Biochemist: The target is riboflavin kinase from the Microgenomates group, possibly just one domain of it.

Target sequence: MINRWFREKVVKGDGSGKKIGFPTLNLDKQKLEGKIKEGIYACLVRYKKKVYPGVLFYGPRLVKRESHNVLEIYVIDFDKNIYGRKIEYKVKNFIRKVKNFKGTKELREEIAKDVAKTLKLLTNTKV

Starting binder: QKNKNKDIDFPAFAKALGLKSVSELFNVFLESGGPEVDIEKLKKVLTRFSPKQQEVFLEFIRKLQ

The predicted pose of the binder on its target:
Amino acid sequence: MINRWFREKVVKGDGSGKKIGFPTLNLDKQKLEGKIKEGIYACLVRYKKKVYPGVLFYGPRLVKRESHNVLEIYVIDFDKNIYGRKIEYKVKNFIRKVKNFKGTKELREEIAKDVAKTLKLLTNTKV
Amino acid sequence: QKNKNKDIDFPAFAKALGLKSVSELFNVFLESGGPEVDIEKLKKVLTRFSPKQQEVFLEFIRKLQ
């Protein structure tokens, strides 16, 4: 398990997440490649000294000629345009494997479940 | 049905605390010590809230257990 902050520049993606209500930050995967398996993870994002919960996608995007795996983060309640800026992120809990969906509705519903699970995992307390 | 309420309504707690977002609520949670709630940090966080809001935040923390 990797337990460190990564610092990466945000690049522009294809905007598909935004169309379904879950805009994502696209990041260079190089520092993670070979260190985690493909999947959906709970994560922390740090930007300008504030920490946000995030849902991290690391996995294949089948069609693009130069990209096999992509790294994207949906940062919860983060509606800032920061393309070209740097963020920090820390990978936390594994949530599930990457899935293919037949339509937008099923994808949106699964991401909403990922968000709920992320918040629960990142706020879990033990007494 | 004892706490079949598995889901915590993060937006509702944020709103009741006068916070602009779930992420602000998350940051307040982290300031209170996060997963291992710290009594001294919690006391410091509570000083920023009205008495009614303090009750709300303590209920939020209780529901996370």
């Amino acid at each position: 398990m990797i337990n460190r902050w990564f610092r990466e520049k945000v690049v522009k993606g294809d905007g598909s997440g935004k169309k379904i209500g879950f805009p994502t930050l696209n990041l260079d995967k190089q520092k993670l490649e070979g260190k985690i398996k493909e999947g959906i993870y709970a994560c922390l994002v740090r930007y300008k000294k504030k920490v946000y919960p995030g849902v991290l996608f690391y996995g294949p995007r089948l069609v693009k000629r130069e990209s096999h795996n992509v790294l994207e983060i949906y940062v919860i309640d983060f509606d800032k345009n920061i393309y070209g800026r740097k963020i920090e992120y820390k990978v936390k809990n594994f949530i599930r494997k990457v899935k293919n969906f037949k339509g937008t509705k099923e994808l949106r519903e699964e991401i909403a479940k990922d968000v709920a699970k992320t918040l629960k995992l990142l706020t879990n307390t033990k007494v | 049905q004892k706490n079949k309420n598995k889901d915590i309504d993060f937006p509702a707690f944020a709103k009741a605390l006068g916070l602009k977002s779930v992420s602000e609520l998350f940051n307040v949670f982290l300031e209170s010590g996060g997963p291992e709630v710290d009594i001294e940090k919690l006391k410091k966080v509570l000083t920023r809230f009205s008495p009614k809001q303090q009750e709300v935040f303590l209920e939020f923390i209780r529901k996370l257990q």

Structural biologist: All the structures and binding effects here come from computational prediction, not laboratory measurement.

Biochemist: The first trial makes F10I and S21F in the binder. Do they improve complementarity with the target?

Structural biologist: No, predicted binding worsens greatly, and the binder cannot be placed reliably. Originally, F10 in its first helix rests against target L119 and T123, while loop residue S21 meets target D77. Isoleucine may not reach as far as the ring, and phenylalanine may crowd the aspartate. The starting design remains the incumbent, the best so far.

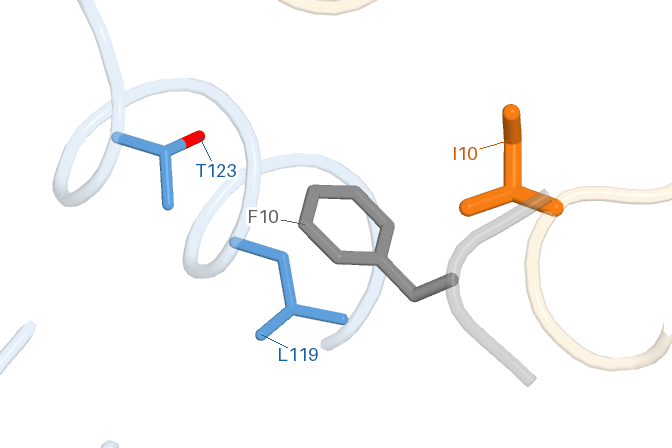
F10I near target L119 and T123, overlaid on the starting pose, with the old side chain gray, the new one orange and target residues blue. Dashes in these pictures mark polar contacts in a single prediction; the description keeps to bonds found in a majority of the models.

Biochemist: Tighter or looser binding after V22A, P35I and I39E?

Structural biologist: Looser, by prediction, with no dependable placement. In the incumbent, V22 in the second helix touches target L119 and hydrogen-bonds through its backbone to target D77. Binder P35 only grazes the target, and I39 makes no steady contact. Alanine could leave a gap beside the leucine, but the three mutations cannot be separated. None is kept.

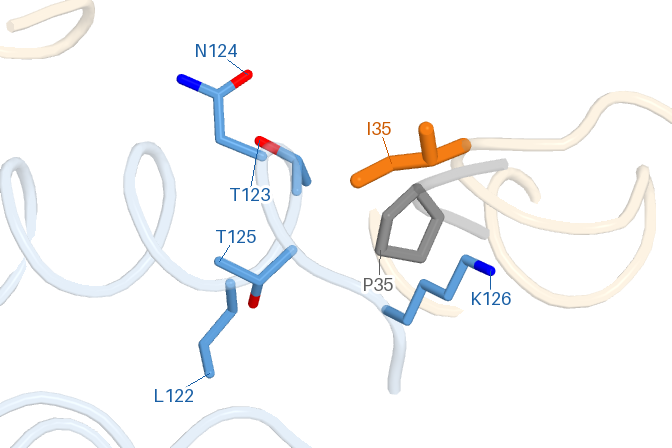
P35I beside target residues L122 to K126.

Biochemist: How would you describe the impact of V22K, S23N and G34A?

Structural biologist: Strongly negative, most likely, and the predicted docking becomes uncertain. Binder S23 normally lies against target Y52 and D77, hydrogen-bonding to D77 and the backbone of I76. Asparagine may be too long there, and lysine brings charge to valine's nonpolar contact. The loop's G34 only brushes target T125. The incumbent stays.

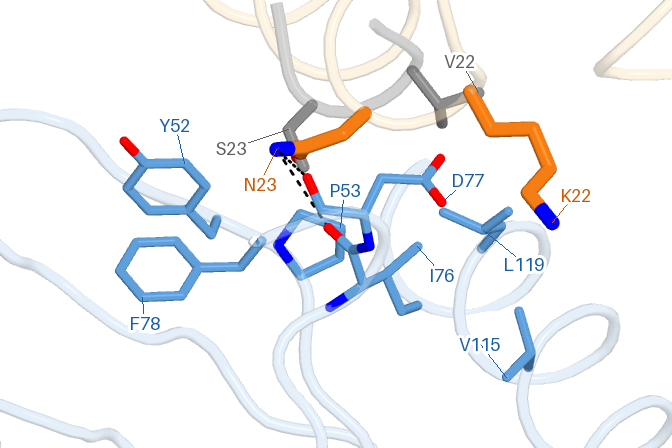
S23N and V22K near target Y52, I76, D77 and L119.

Biochemist: Do S21N, V22D and L64F improve the fit?

Structural biologist: No, modelled binding is much worse, with no trustworthy arrangement. Aspartate at binder position 22 would put a negative charge near target D77, inviting repulsion, and S21N enlarges another neighbor of that residue. L64, in the binder's fourth helix, originally touches target T123 and makes a backbone hydrogen bond to T125, which a ring might disturb. All three are dropped.

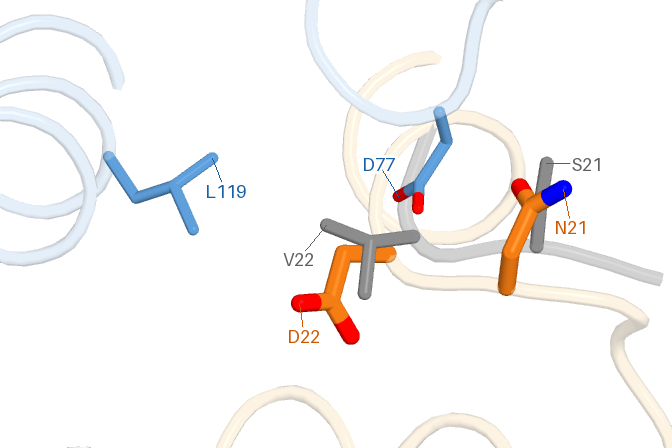
V22D and S21N near target D77 and L119.

Biochemist: Tighter or looser with F10N, S23P and L30P?

Structural biologist: Far looser in the prediction, and no clear binding position emerges. Proline lacks a backbone NH, so it could spoil the binder's hydrogen bonding at position 23 and kink the second helix at position 30, where leucine meets target V51. F10N also makes a hydrophobic contact residue polar. We keep the incumbent.

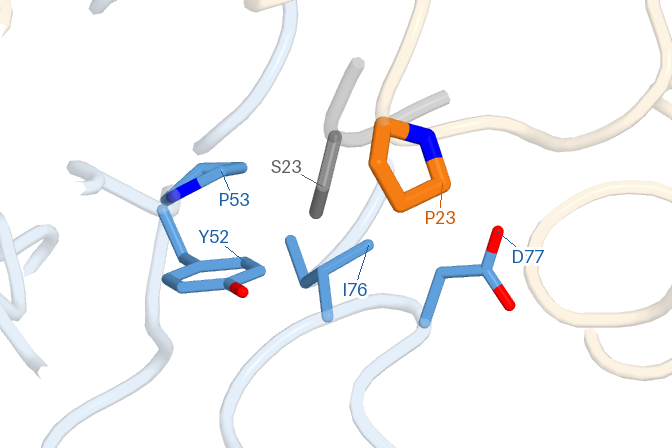
S23P near target Y52, P53, I76 and D77.

Biochemist: What is the impact of L30H with L64I?

Structural biologist: Negative, most likely, as the model no longer settles on a complex. Histidine is a more polar partner than leucine for target V51. Isoleucine keeps binder position 64 hydrophobic, but branches nearer the backbone and may sit differently against target T123. Either could matter, and neither is retained.

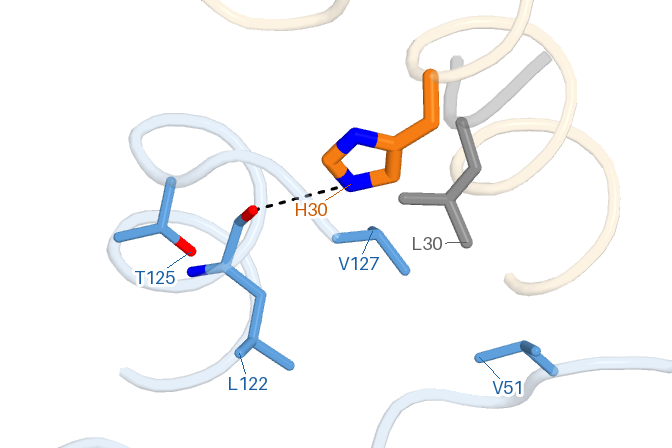
L30H near target V51, L122, T125 and V127.

Biochemist: Do F10L, F26P and P35L give a better interface?

Structural biologist: No, computed binding falls sharply and the placement is unreliable. Binder F26 normally nestles among target L44, Y52, P53, L122 and T123, a largely hydrophobic patch. Proline removes that ring and probably distorts the second helix, making it the leading suspect, although both leucine substitutions may contribute. The incumbent is unchanged.

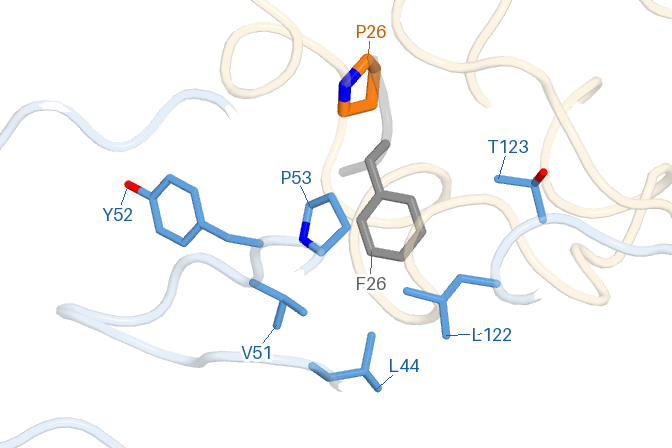
F26P overlaid on the starting pose, among target L44, Y52, P53, L122 and T123.

Biochemist: Tighter or looser after F10Y, S21I and N27Q?

Structural biologist: Much looser, the model suggests, and it finds no convincing docking. Binder N27 hydrogen-bonds to the backbone of target V51, in a strand, and glutamine moves that amide farther out. Tyrosine adds a hydroxyl to the ring facing target L119, while isoleucine adds bulk beside target D77. The cause is unresolved, and all are discarded.

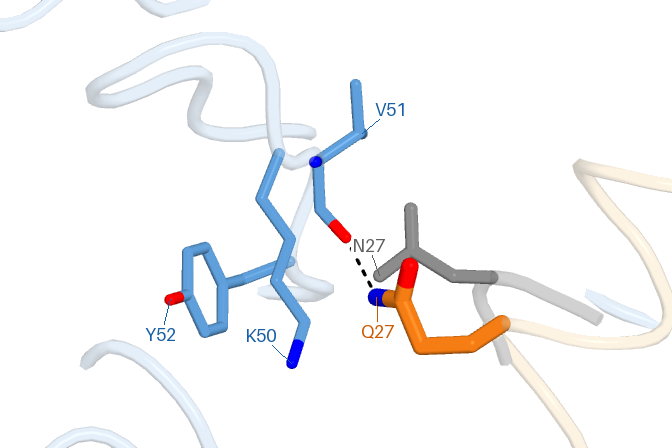
N27Q beside target K50, V51 and Y52.

Biochemist: How would you describe the effect of V22H, F26A and G34Y?

Structural biologist: Very negative, most likely, with the predicted complex left ill-defined. Alanine would largely vacate the patch that binder F26 covers around target P53. Histidine and tyrosine, meanwhile, introduce rings where the binder has small residues, near target L119 and T125 respectively. The starting design is still the incumbent.

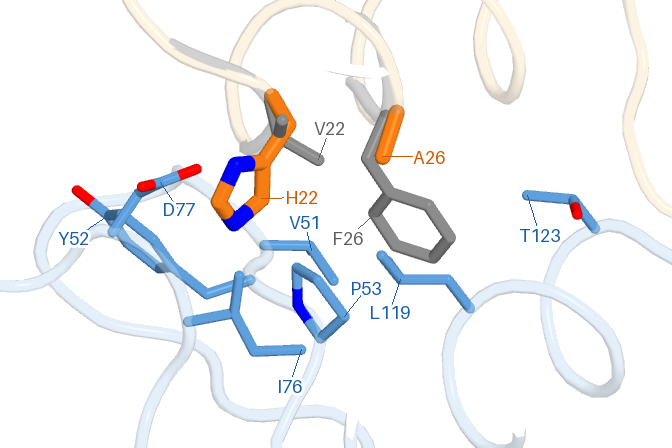
F26A and V22H overlaid on the starting pose, near target P53, D77, L119 and T123.

Biochemist: Do S21G and N27R improve complementarity?

Structural biologist: Yes, predicted binding improves greatly. Binder R27 preserves the hydrogen bond to the target's V51 backbone and also lies along K50 and V51, plausibly using its long aliphatic stem. G21 only skims target D77. Elsewhere, binder V22 gains contact with target I76, while binder F29 loses T125. Glycine may relax the loop, but the credit belongs to the pair, and both enter the new incumbent.

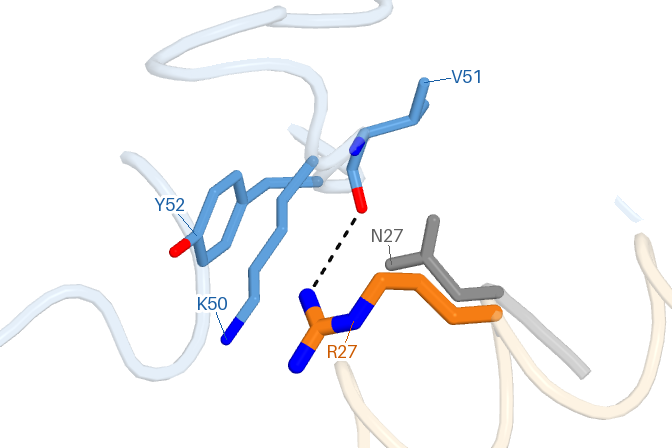
N27R beside target K50, V51 and Y52.

Biochemist: From there, tighter or looser with S23N and R27Q?

Structural biologist: Far looser, as modelled. Binder Q27 still hydrogen-bonds to target V51 but gives up arginine's packing along K50 and V51. N23 touches target Y52 and D77 and bonds to the D77 backbone, yet loses serine's bond to I76. These losses seem to outweigh a new contact between binder F26 and target V51. S23 and R27 stay.

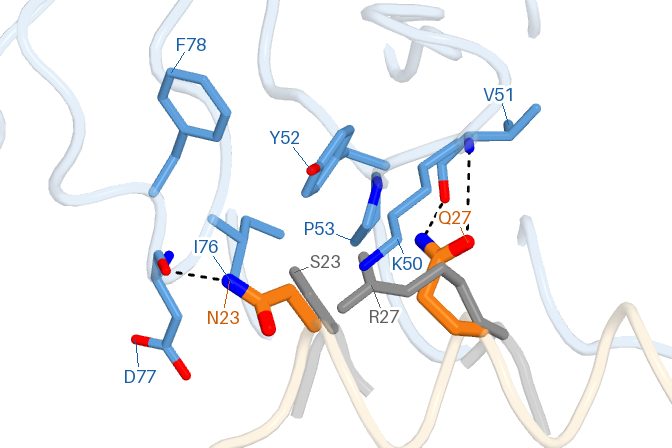
S23N and R27Q near target K50, V51, Y52, I76 and D77.

Biochemist: What impact do K4R, F29W and P35I have?

Structural biologist: Positive, most likely. In the model, binder W29 keeps phenylalanine's contact with target T123 and reaches V127, which binder L30 now touches too. I35 spreads across target N124, T125 and K126, where proline met only T125. R4 has no steady contact. Larger hydrophobic side chains seem to suit the target's terminal loop, though P35I also appeared in an unsuccessful combination and is never tested alone. This becomes the incumbent.

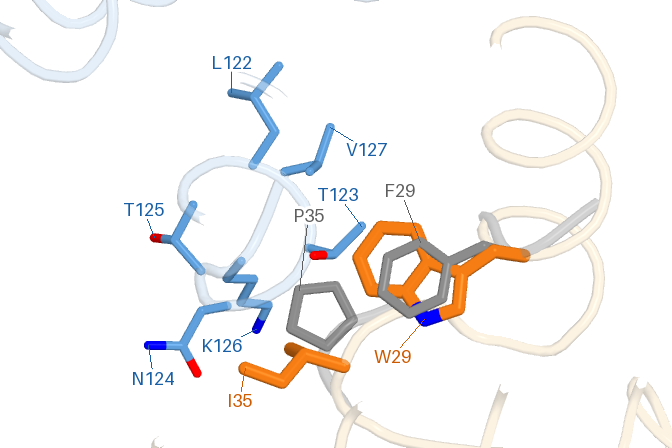
P35I and F29W along target residues L122 to V127.

Biochemist: Do F26V, I35N and L64Q improve the interface?

Structural biologist: No, predicted binding is much worse, and the binder shifts. V26 retains target P53 but loses L44, L122 and T123, while N35 holds only T125. Q64 still touches target T123. Binder S23 gains a hydrogen bond to target D77, but V22, R27 and W29 lose packing against target I76, V51 and V127 respectively. Reduced hydrophobic coverage is the probable explanation, and the incumbent stands.

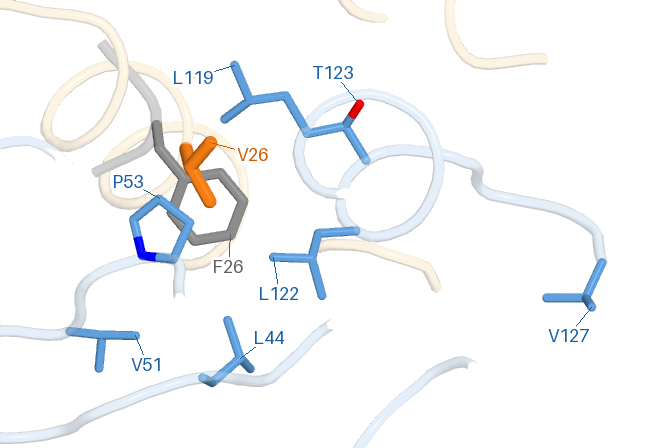
F26V among target L44, P53, L122 and T123.

Biochemist: Tighter or looser after I8V, V28F and S32A?

Structural biologist: Tighter, according to the prediction. None of these positions steadily touches the target before or after, so their own contacts don't explain it. Elsewhere, binder N5 gains hydrogen bonds to target T123 and the K120 backbone, while binder V22 loses target I76. The mutations may subtly reshape the binder, and all three are carried forward.

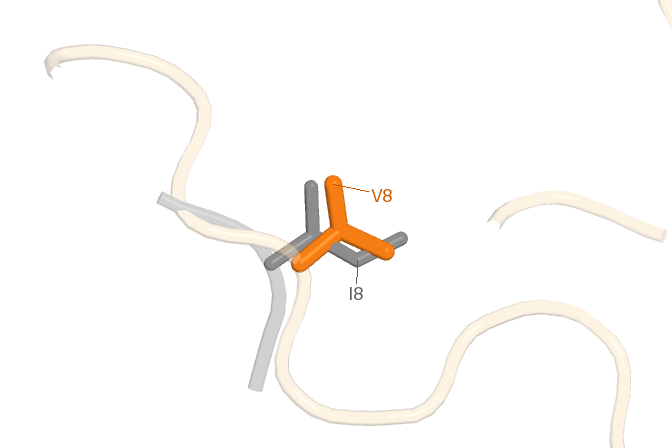
I8V, with no target residue close enough to be drawn.

Biochemist: How would you describe the impact of S23N, F26H and L64R?

Structural biologist: Strongly negative, most likely, with no reliable predicted placement. Histidine keeps a ring at binder position 26, but a smaller, more polar one for target L44 and L122. Asparagine again threatens serine's bond to target I76, and arginine brings charge to leucine's contact with target T123. The incumbent holds.

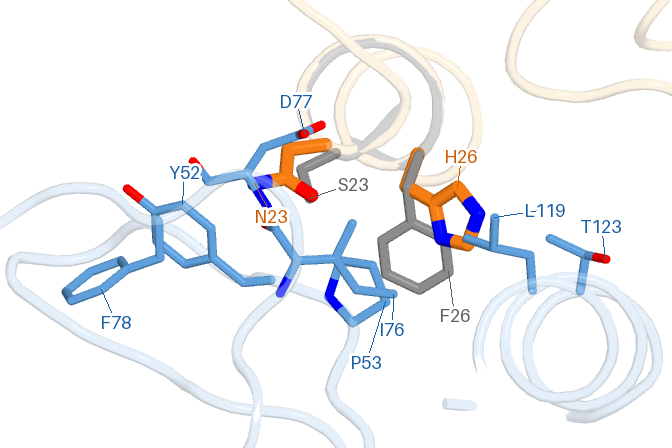
F26H and S23N overlaid on the incumbent's pose, near target P53, I76, D77 and T123.

Biochemist: Do K2H, W29F and L64D improve the fit?

Structural biologist: No, computed binding drops steeply and the docking is uncertain. Binder K2 has no steady contact to lose, and phenylalanine may forfeit tryptophan's reach to target V127. Since earlier designs dock with F29, I suspect L64D more: aspartate is short, charged and a poor helix former, an awkward substitute against target T123. None is kept.

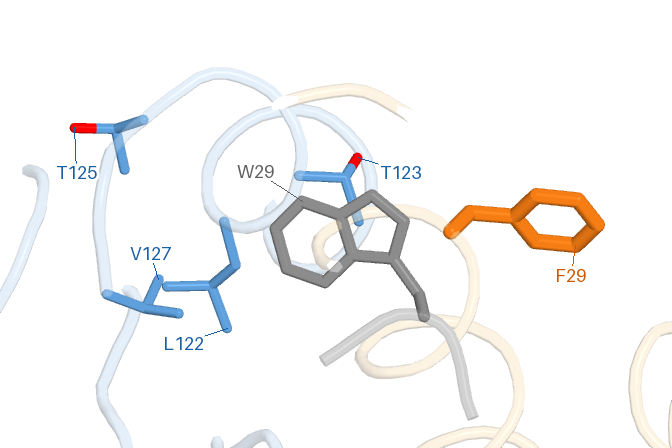
W29F overlaid on the incumbent's pose, near target T123, T125 and V127.

Biochemist: Tighter or looser with F10L, F26L and E36S?

Structural biologist: Much looser, by prediction, again without a dependable complex. Binder E36 only grazes target K126, whereas the phenylalanines cover target L119, T123 and the patch around P53. Leucine preserves their hydrophobicity, so the result hints that ring size and shape matter at one or both positions. The incumbent remains.

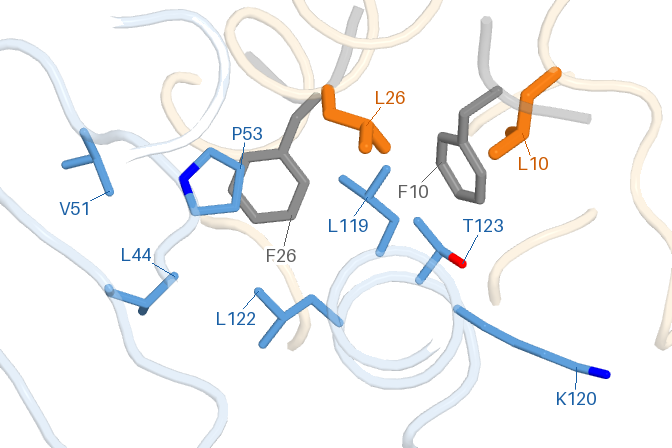
F26L and F10L near target L44, P53, L119, L122 and T123.

Biochemist: Which design comes out best overall?

Structural biologist: The one combining K4R, I8V, S21G, N27R, V28F, F29W, S32A and P35I. Its interface is confidently modelled, and its predicted binding is far better than the starting design's.

Final binder: QKNRNKDVDFPAFAKALGLKGVSELFRFWLEAGGIEVDIEKLKKVLTRFSPKQQEVFLEFIRKLQ

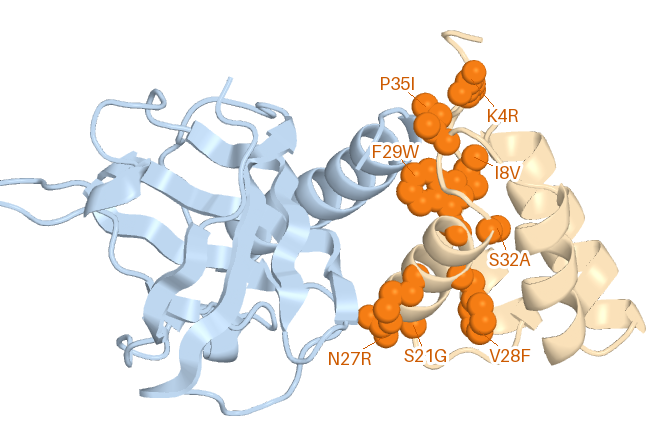
The final complex, with the target pale blue, the binder pale orange and side chains that differ from the start as orange spheres.

Biochemist: What does this target want from a binder?

Structural biologist: The predictions favor a hydrophobic center: binder F26 against target L44, P53, L122 and T123, supported by F10 and V22 at target L119 and by L64 at target T123. Large nonpolar residues at binder positions 29, 30 and 35 extend the coverage over target V51 and the loop from N124 to V127.

Around that center, they favor a small serine at binder position 23 for hydrogen bonds to target I76 and D77, with glycine nearby at 21. A long arginine at 27 both lies along the target's strand and bonds to its V51 backbone, while binder N5 bonds to target K120 and T123.

Mutations always come in groups here, so individual preferences remain inferences. Still, the predictions argue against replacing F10 or F26, putting proline in the second helix, enlarging position 23 or the loop residue at 21, and introducing polar or charged side chains at binder positions 22, 30 and 64.